Biochemist: Which surface does this nanobody cover? Its target is an FkbM family methyltransferase from Pseudomonadota, possibly just one domain of it.

Target: MWLTEALAATLRPGMVFADVGANLGYFTLLAADLVGSQGRVHAFEPNPPIAGRLRRSVQVNGFAERVSLHECGLSDV

Starting nanobody: QVQLVESGGGSVQAGGSLRLSCVASGDTFSNYVYGWFRQAPGKEREGVAALLPRVDFTYYADSVKGRFTVSLDNAKNTVYLQMNSLKPEDTALYYCAAMRMGKLFNLGPESFDYWGQGTQVTVSA

A model of the two together, with the target as the first chain:
Amino acid sequence: MWLTEALAATLRPGMVFADVGANLGYFTLLAADLVGSQGRVHAFEPNPPIAGRLRRSVQVNGFAERVSLHECGLSDV
Amino acid sequence: QVQLVESGGGSVQAGGSLRLSCVASGDTFSNYVYGWFRQAPGKEREGVAALLPRVDFTYYADSVKGRFTVSLDNAKNTVYLQMNSLKPEDTALYYCAAMRMGKLFNLGPESFDYWGQGTQVTVSA
Repeated sequence: MWLTEALAATLRPGMVFADVGANLGYFTLLAADLVGSQGRVHAFEPNPPIAGRLRRSVQVNGFAERVSLHECGLSDV
Repeated sequence: QVQLVESGGGSVQAGGSLRLSCVASGDTFSNYVYGWFRQAPGKEREGVAALLPRVDFTYYADSVKGRFTVSLDNAKNTVYLQMNSLKPEDTALYYCAAMRMGKLFNLGPESFDYWGQGTQVTVSA
């Protein structure tokens, strides 16, 4: 997958990453793994049932301390 | 596509306050992620704060949490950095930066495509 390759090539331990429209968390979990315990991932997912499943996936994968889940999406500013 | 002009830097005694401004022009203001970065002599450029207008989210480095506040004025296409309780270690060249908001991005300086010239902040003991 080209996006997976791009993320693996650019993300380093300690980085702060954003996943806007995180959905079920494929890229959130990949980024959390790549940025490591000193990094941070901010995931944005407005749909409550999907965000709930993402939160569980984050916990099960041991990333609860490095992933911040925000239940919001794009808005006009 | 976007031009950034910082202002508001200067010299202040420890404990003082400064407000930096960054005026963005040349494209739609809300389509961008804005960041404040700083670089002290002999150190790497580091992220200070970021603002993601489209998801109403702000981010702060741990070293400035509670002291610095980022905000915006959409009518003036301006991003602000209010710096309170300044310390000598906050002395640095401060940059406003921008990138088009995507779905997947990191907040490190390498992700930002547009940069202002920087404004010096000097905090004396």

Structural biologist: A largely hydrophobic patch of strands, loops and helices. Numbering sequentially along each chain, CDR2 covers the target's His42, Phe44, His70 and the loop around Leu74, while CDR3 pairs backbone to backbone with its strand from Val16 to Val20. Every structure and binding effect we discuss is predicted by computation, not measured.

Biochemist: The first step puts tyrosine in place of the binder's Phe57, which rests on the target's His42, Phe44 and His70, and phenylalanine in place of Leu107, which packs on Val16 and shares a backbone hydrogen bond with it.

Structural biologist: Predicted affinity decreases sharply, and no reliable pose emerges. Both side chains grow, so crowding is possible at either site.

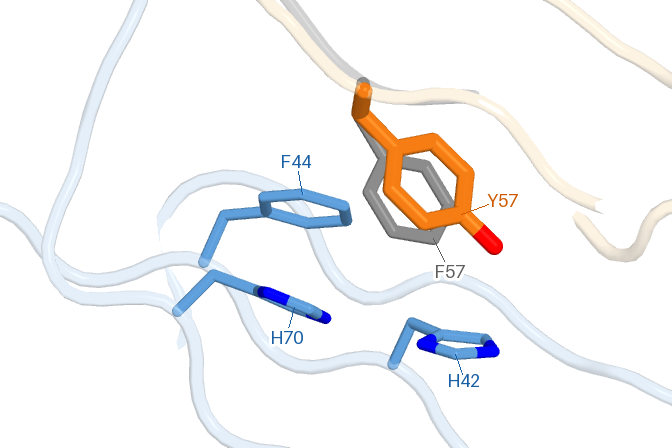
Tyrosine in place of Phe57, overlaid on the earlier pose near the target's His42, Phe44 and His70, with the old side chain gray, the new one orange and target residues blue. These views use one predicted model apiece and draw its polar contacts as dashes; only those that persist from model to model count as bonds in the text.

Biochemist: What about isoleucine in place of Phe57, with histidine in place of Gly102, which only grazes the target's Val20?

Structural biologist: That scores far below the start, with no dependable placement. Losing the flat ring or the glycine's flexibility could be responsible.

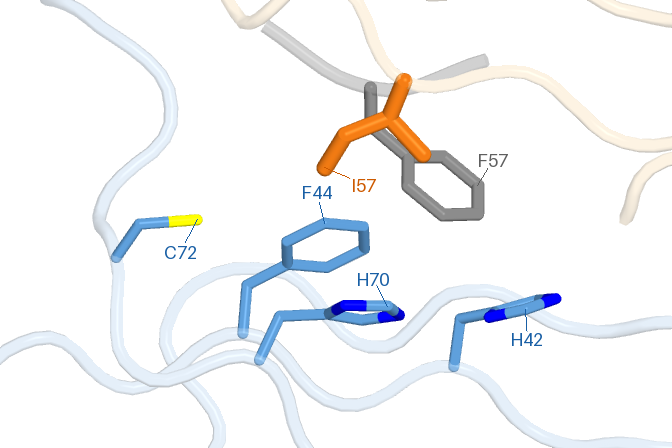
Isoleucine in place of Phe57, with the target's His42, Phe44, His70 and Cys72.

Biochemist: Next comes tryptophan in place of Tyr59, which lies against the target's Val16, and glutamine in place of Leu104, which touches Leu3, Phe17, Asp19 and Phe27.

Structural biologist: The modelled interface improves, making this the best design so far. Trp59 still covers Val16. Gln104 keeps the hydrophobic neighbours and hydrogen-bonds to Asp19. An amide plausibly suits that carboxylate better than leucine does, though the larger ring at 59 may also contribute.

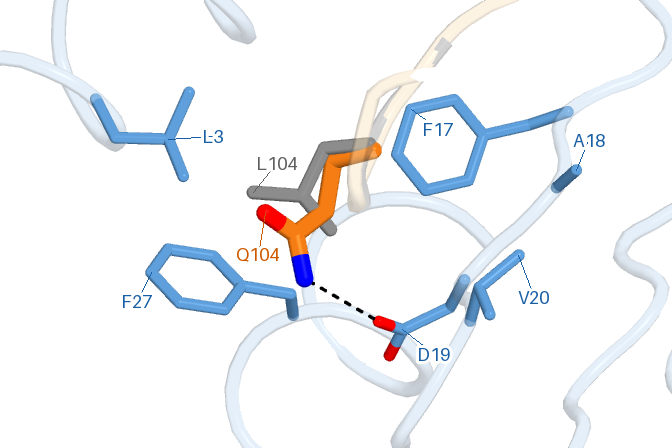
Glutamine in place of Leu104, with the target's Leu3, Phe17, Asp19 and Phe27.

Biochemist: Keeping both, what does tyrosine in place of Phe57 do alone, against His42, Phe44 and His70?

Structural biologist: It causes a large decrease in predicted affinity and leaves the pose uncertain. The only addition is a hydroxyl, which may lack room or a hydrogen-bonding partner there.

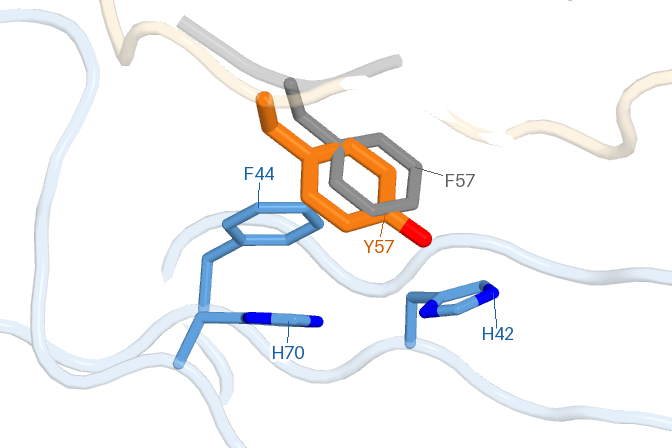
Tyrosine in place of Phe57, with the target's His42, Phe44 and His70.

Biochemist: And threonine in place of Ser30, which now just brushes the target's Val77, plus phenylalanine in place of Gln104, the partner of Asp19?

Structural biologist: The modelled interface deteriorates severely, and no convincing arrangement remains. Phenylalanine cannot supply the amide's hydrogen bond, but this step cannot separate the two mutations.

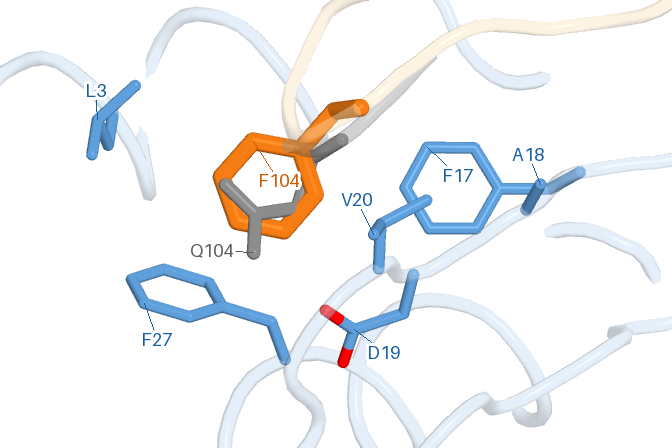
Phenylalanine in place of Gln104, with the target's Leu3, Phe17, Asp19 and Phe27.

Biochemist: Suppose tyrosine in place of Phe57 comes with leucine in place of Met101, which contacts the target's Val20 and Leu74.

Structural biologist: The pair scores far below the best design so far, without a trustworthy pose. Tyrosine alone does that too, so we learn little about Leu101.

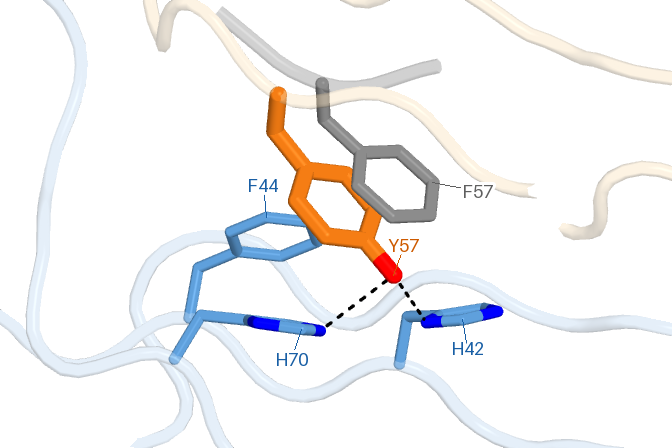
Tyrosine in place of Phe57, beside the target's His42, Phe44 and His70.

Biochemist: Now isoleucine in place of Leu52, asparagine in place of Phe57 and threonine in place of Lys103. The first two touch the target's Phe44, and Lys103 bonds to Val20 through the backbone.

Structural biologist: Predicted affinity decreases steeply. Ile52 makes no lasting contact, and Asn57 retains Phe44 but loses both histidines. Thr103 preserves the backbone bond, and Ser30 settles against Val77. Thinner packing by CDR2 is the likeliest cause.

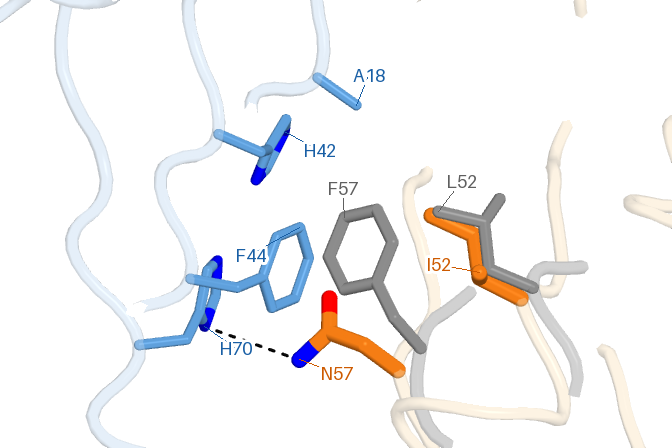
Asparagine in place of Phe57 and isoleucine in place of Leu52, with the target's His42, Phe44 and His70.

Biochemist: The binder's Val55 sits on Phe44, Gly73 and Leu74. How does phenylalanine in place of Val55 fare?

Structural biologist: It scores below the best design so far. The ring keeps those neighbours and also reaches Val20 and Cys72, so the contacts alone don't explain the loss. It may be too bulky or rigid to sit comfortably.

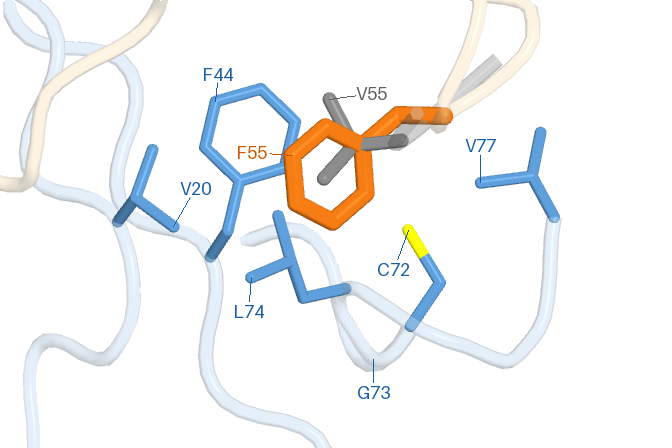
Phenylalanine in place of Val55, with the target's Val20, Phe44, Cys72, Gly73 and Leu74.

Biochemist: Take valine in place of Leu52 and serine in place of Phe57, both at positions that meet the target's Phe44.

Structural biologist: There is a large drop in predicted affinity, and the nanobody finds no clear position. Shrinking both side chains probably strips away hydrophobic cover around Phe44.

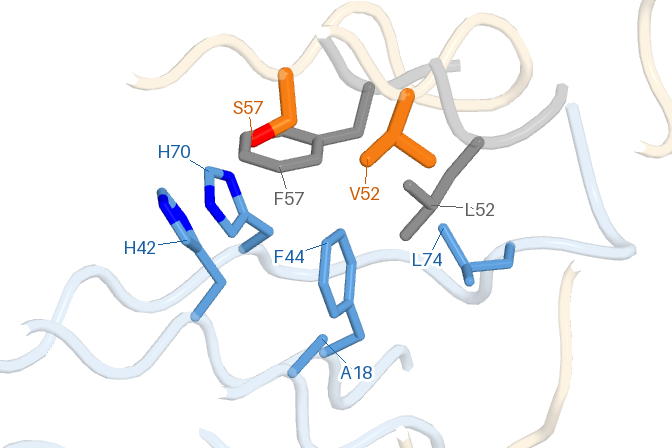
Serine in place of Phe57 and valine in place of Leu52, with the target's His42, Phe44 and His70.

Biochemist: And leucine in place of Val55, on that patch of Phe44, Gly73 and Leu74?

Structural biologist: Predicted affinity increases, and this becomes the best design so far. Leu55 holds the patch and extends to Val20, which the binder's Met101 gives up. Phenylalanine reaches Val20 too, so the advantage probably lies in fit: leucine is longer than valine, yet smaller and more adaptable than a ring.

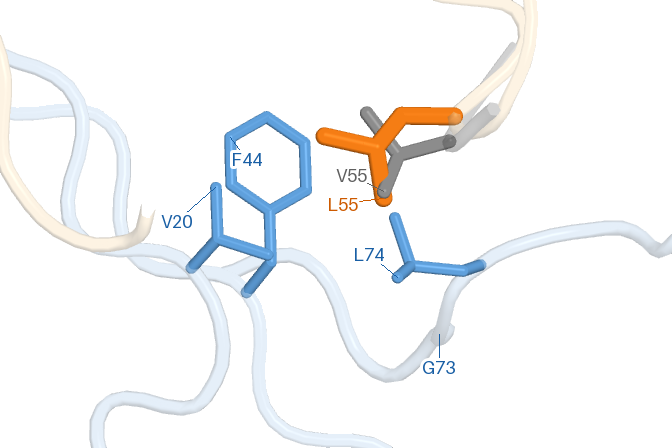
Leucine in place of Val55, with the target's Val20, Phe44, Gly73 and Leu74.

Biochemist: With Leu55 carried forward, consider phenylalanine in place of Arg54 and tyrosine in place of Phe57. Arg54 leans on the target's Leu74 and hydrogen-bonds with Ser75.

Structural biologist: The modelled interface deteriorates greatly, leaving no credible pose. Phenylalanine has no side-chain donor for Ser75, but Tyr57 could account for the result by itself.

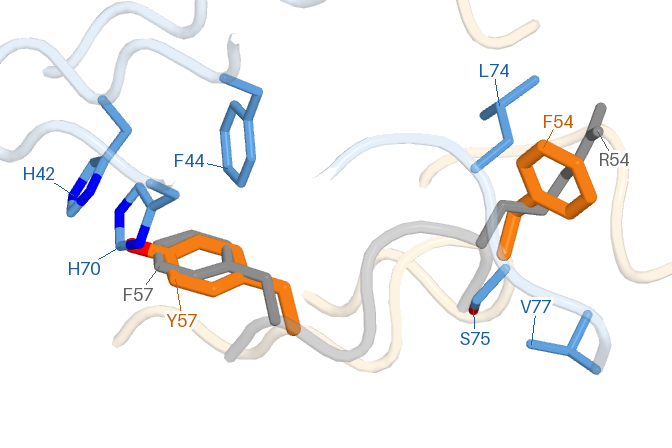
Phenylalanine in place of Arg54 and tyrosine in place of Phe57, with the target's His42, Phe44, His70, Leu74 and Ser75.

Biochemist: What about lysine in place of Asn106, which at this stage contacts the target's Leu11 and Met15?

Structural biologist: This single mutation scores far below the best design so far, and its placement is unresolved. A long, charged side chain may be unwelcome beside those nonpolar residues, or it may disturb the shape of CDR3.

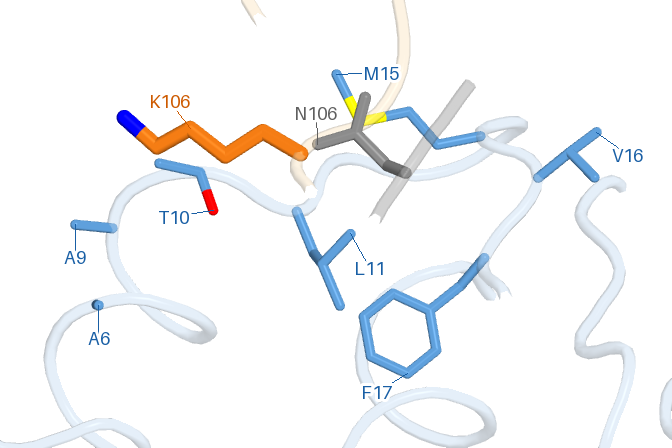
Lysine in place of Asn106, overlaid on the earlier pose near the target's Leu11, Met15 and Phe17.

Biochemist: How about phenylalanine in place of Gln104 alone? The glutamine packs against Leu3, Phe17 and Phe27 and bonds to Asp19.

Structural biologist: Predicted affinity decreases a great deal. Phe104 touches the same residues but loses the hydrogen bond, and Leu55 leaves Val20. The binder's Lys103 gains a salt bridge to Asp19 and bonds to the backbone of Val20 and Gly21, without making up the loss. I infer that a bulky nonpolar ring suits the spot beside Asp19 poorly.

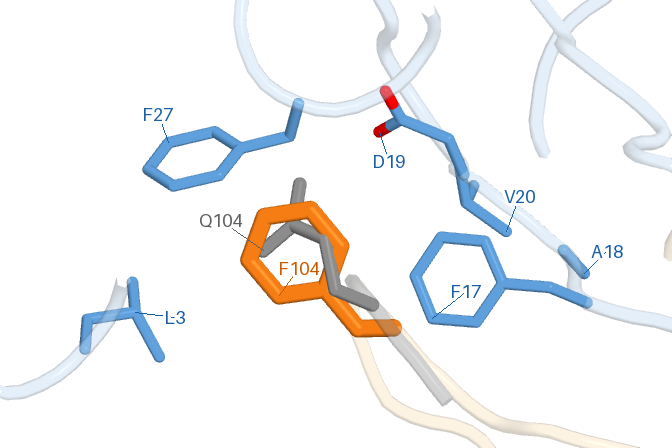
Phenylalanine in place of Gln104, beside the target's Leu3, Phe17, Asp19 and Phe27.

Biochemist: This step puts phenylalanine in place of Pro53, arginine in place of Gly102 and arginine in place of Lys103. Pro53 hardly reaches the target's Ser75, Gly102 skims Val20, and Lys103 has its backbone bond to Val20.

Structural biologist: The modelled interface improves, so all three enter the best design so far. Phe53 packs on Val77, while the arginines engage Val20 much as their predecessors do. The binder's Leu52 regains contact with Phe44, and Phe105 lets go of Val20. The new hydrophobic contact at Val77 is a plausible reason, but no mutation is isolated.

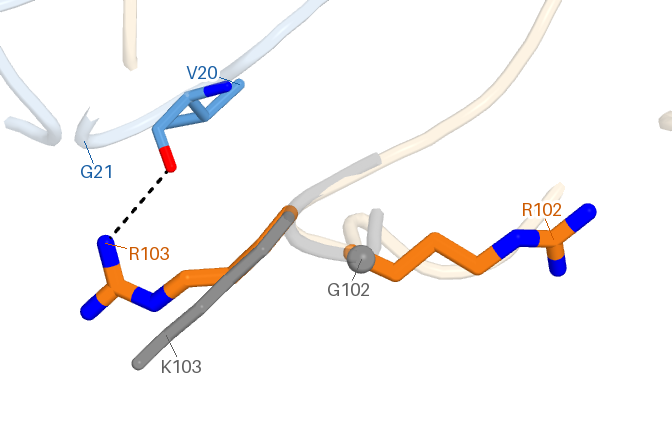
Arginine in place of both Lys103 and Gly102, with the target's Val20 and Gly21.

Biochemist: Then histidine in place of Arg103, whose backbone binds the target's Val20?

Structural biologist: Predicted affinity is essentially unchanged, and arginine stays. His103 keeps the bond and adds packing on Val20. Lysine and threonine make that bond too, suggesting that this position works mainly through its backbone.

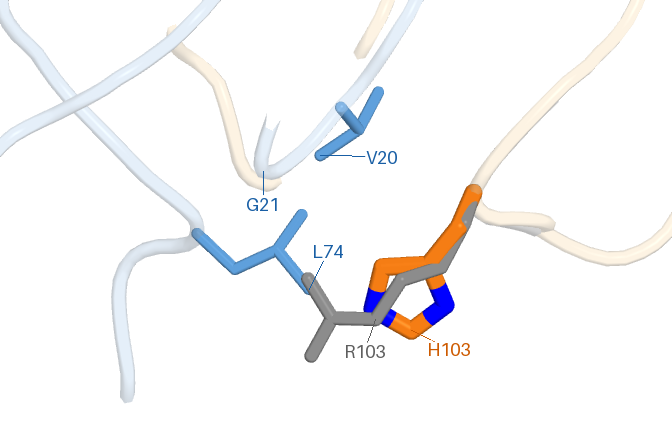
Histidine in place of Arg103, with the target's Val20, Gly21 and Leu74.

Biochemist: What of serine in place of Arg54, which holds Leu74 and Ser75, and alanine in place of Leu55, which covers Val20, Phe44, Gly73 and Leu74?

Structural biologist: That scores far below the best design so far. Neither small residue keeps a stable contact, and Phe53 loses Val77, although Leu52 picks up Leu74. CDR2 appears to lose its grip on the target's loop, with each mutation's share unknown.

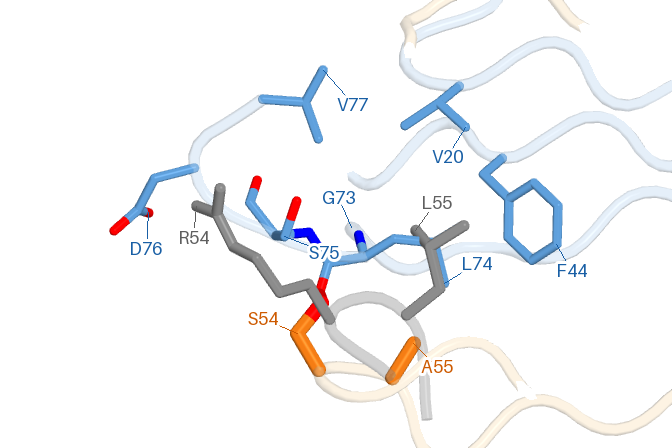
Serine in place of Arg54 and alanine in place of Leu55, with the target's Val20, Phe44, Gly73, Leu74 and Ser75.

Biochemist: Which design comes out best overall?

Structural biologist: The one carrying Phe53, Leu55, Trp59, Arg102, Arg103 and Gln104. It scores far above the start, with a confidently predicted interface.

Final nanobody: QVQLVESGGGSVQAGGSLRLSCVASGDTFSNYVYGWFRQAPGKEREGVAALLFRLDFTWYADSVKGRFTVSLDNAKNTVYLQMNSLKPEDTALYYCAAMRMRRQFNLGPESFDYWGQGTQVTVSA

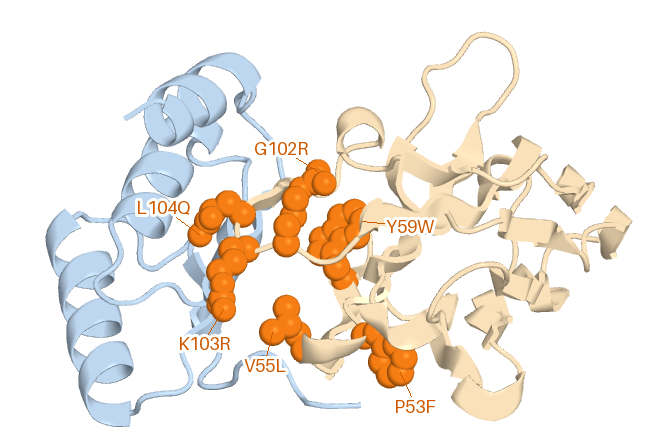
The whole final complex, with the target pale blue, the binder pale orange and side chains that differ from the start as orange spheres.

Biochemist: So what does this target want from a binder?

Structural biologist: In CDR2, the predictions favor phenylalanine at 57 against the target's His42, Phe44 and His70, and a medium-sized aliphatic leucine at 55 between Val20, Phe44 and the Leu74 loop. Leu52 on Phe44, Arg54 on Ser75, and aromatic rings at 53 and 59 over Val77 and Val16 complete that side, though none is varied alone.

In CDR3, they favor backbone pairing from the binder's 103, 105 and 107 to the target's Val20, Ala18 and Val16, with some freedom of side chain at 103. Position 104 does best with glutamine, which can pack among hydrophobic residues while bonding to Asp19. They argue against tyrosine at 57, phenylalanine at 55 or 104, lysine at 106, and shrinking several of the CDR2 side chains that cover Phe44 and the Leu74 loop.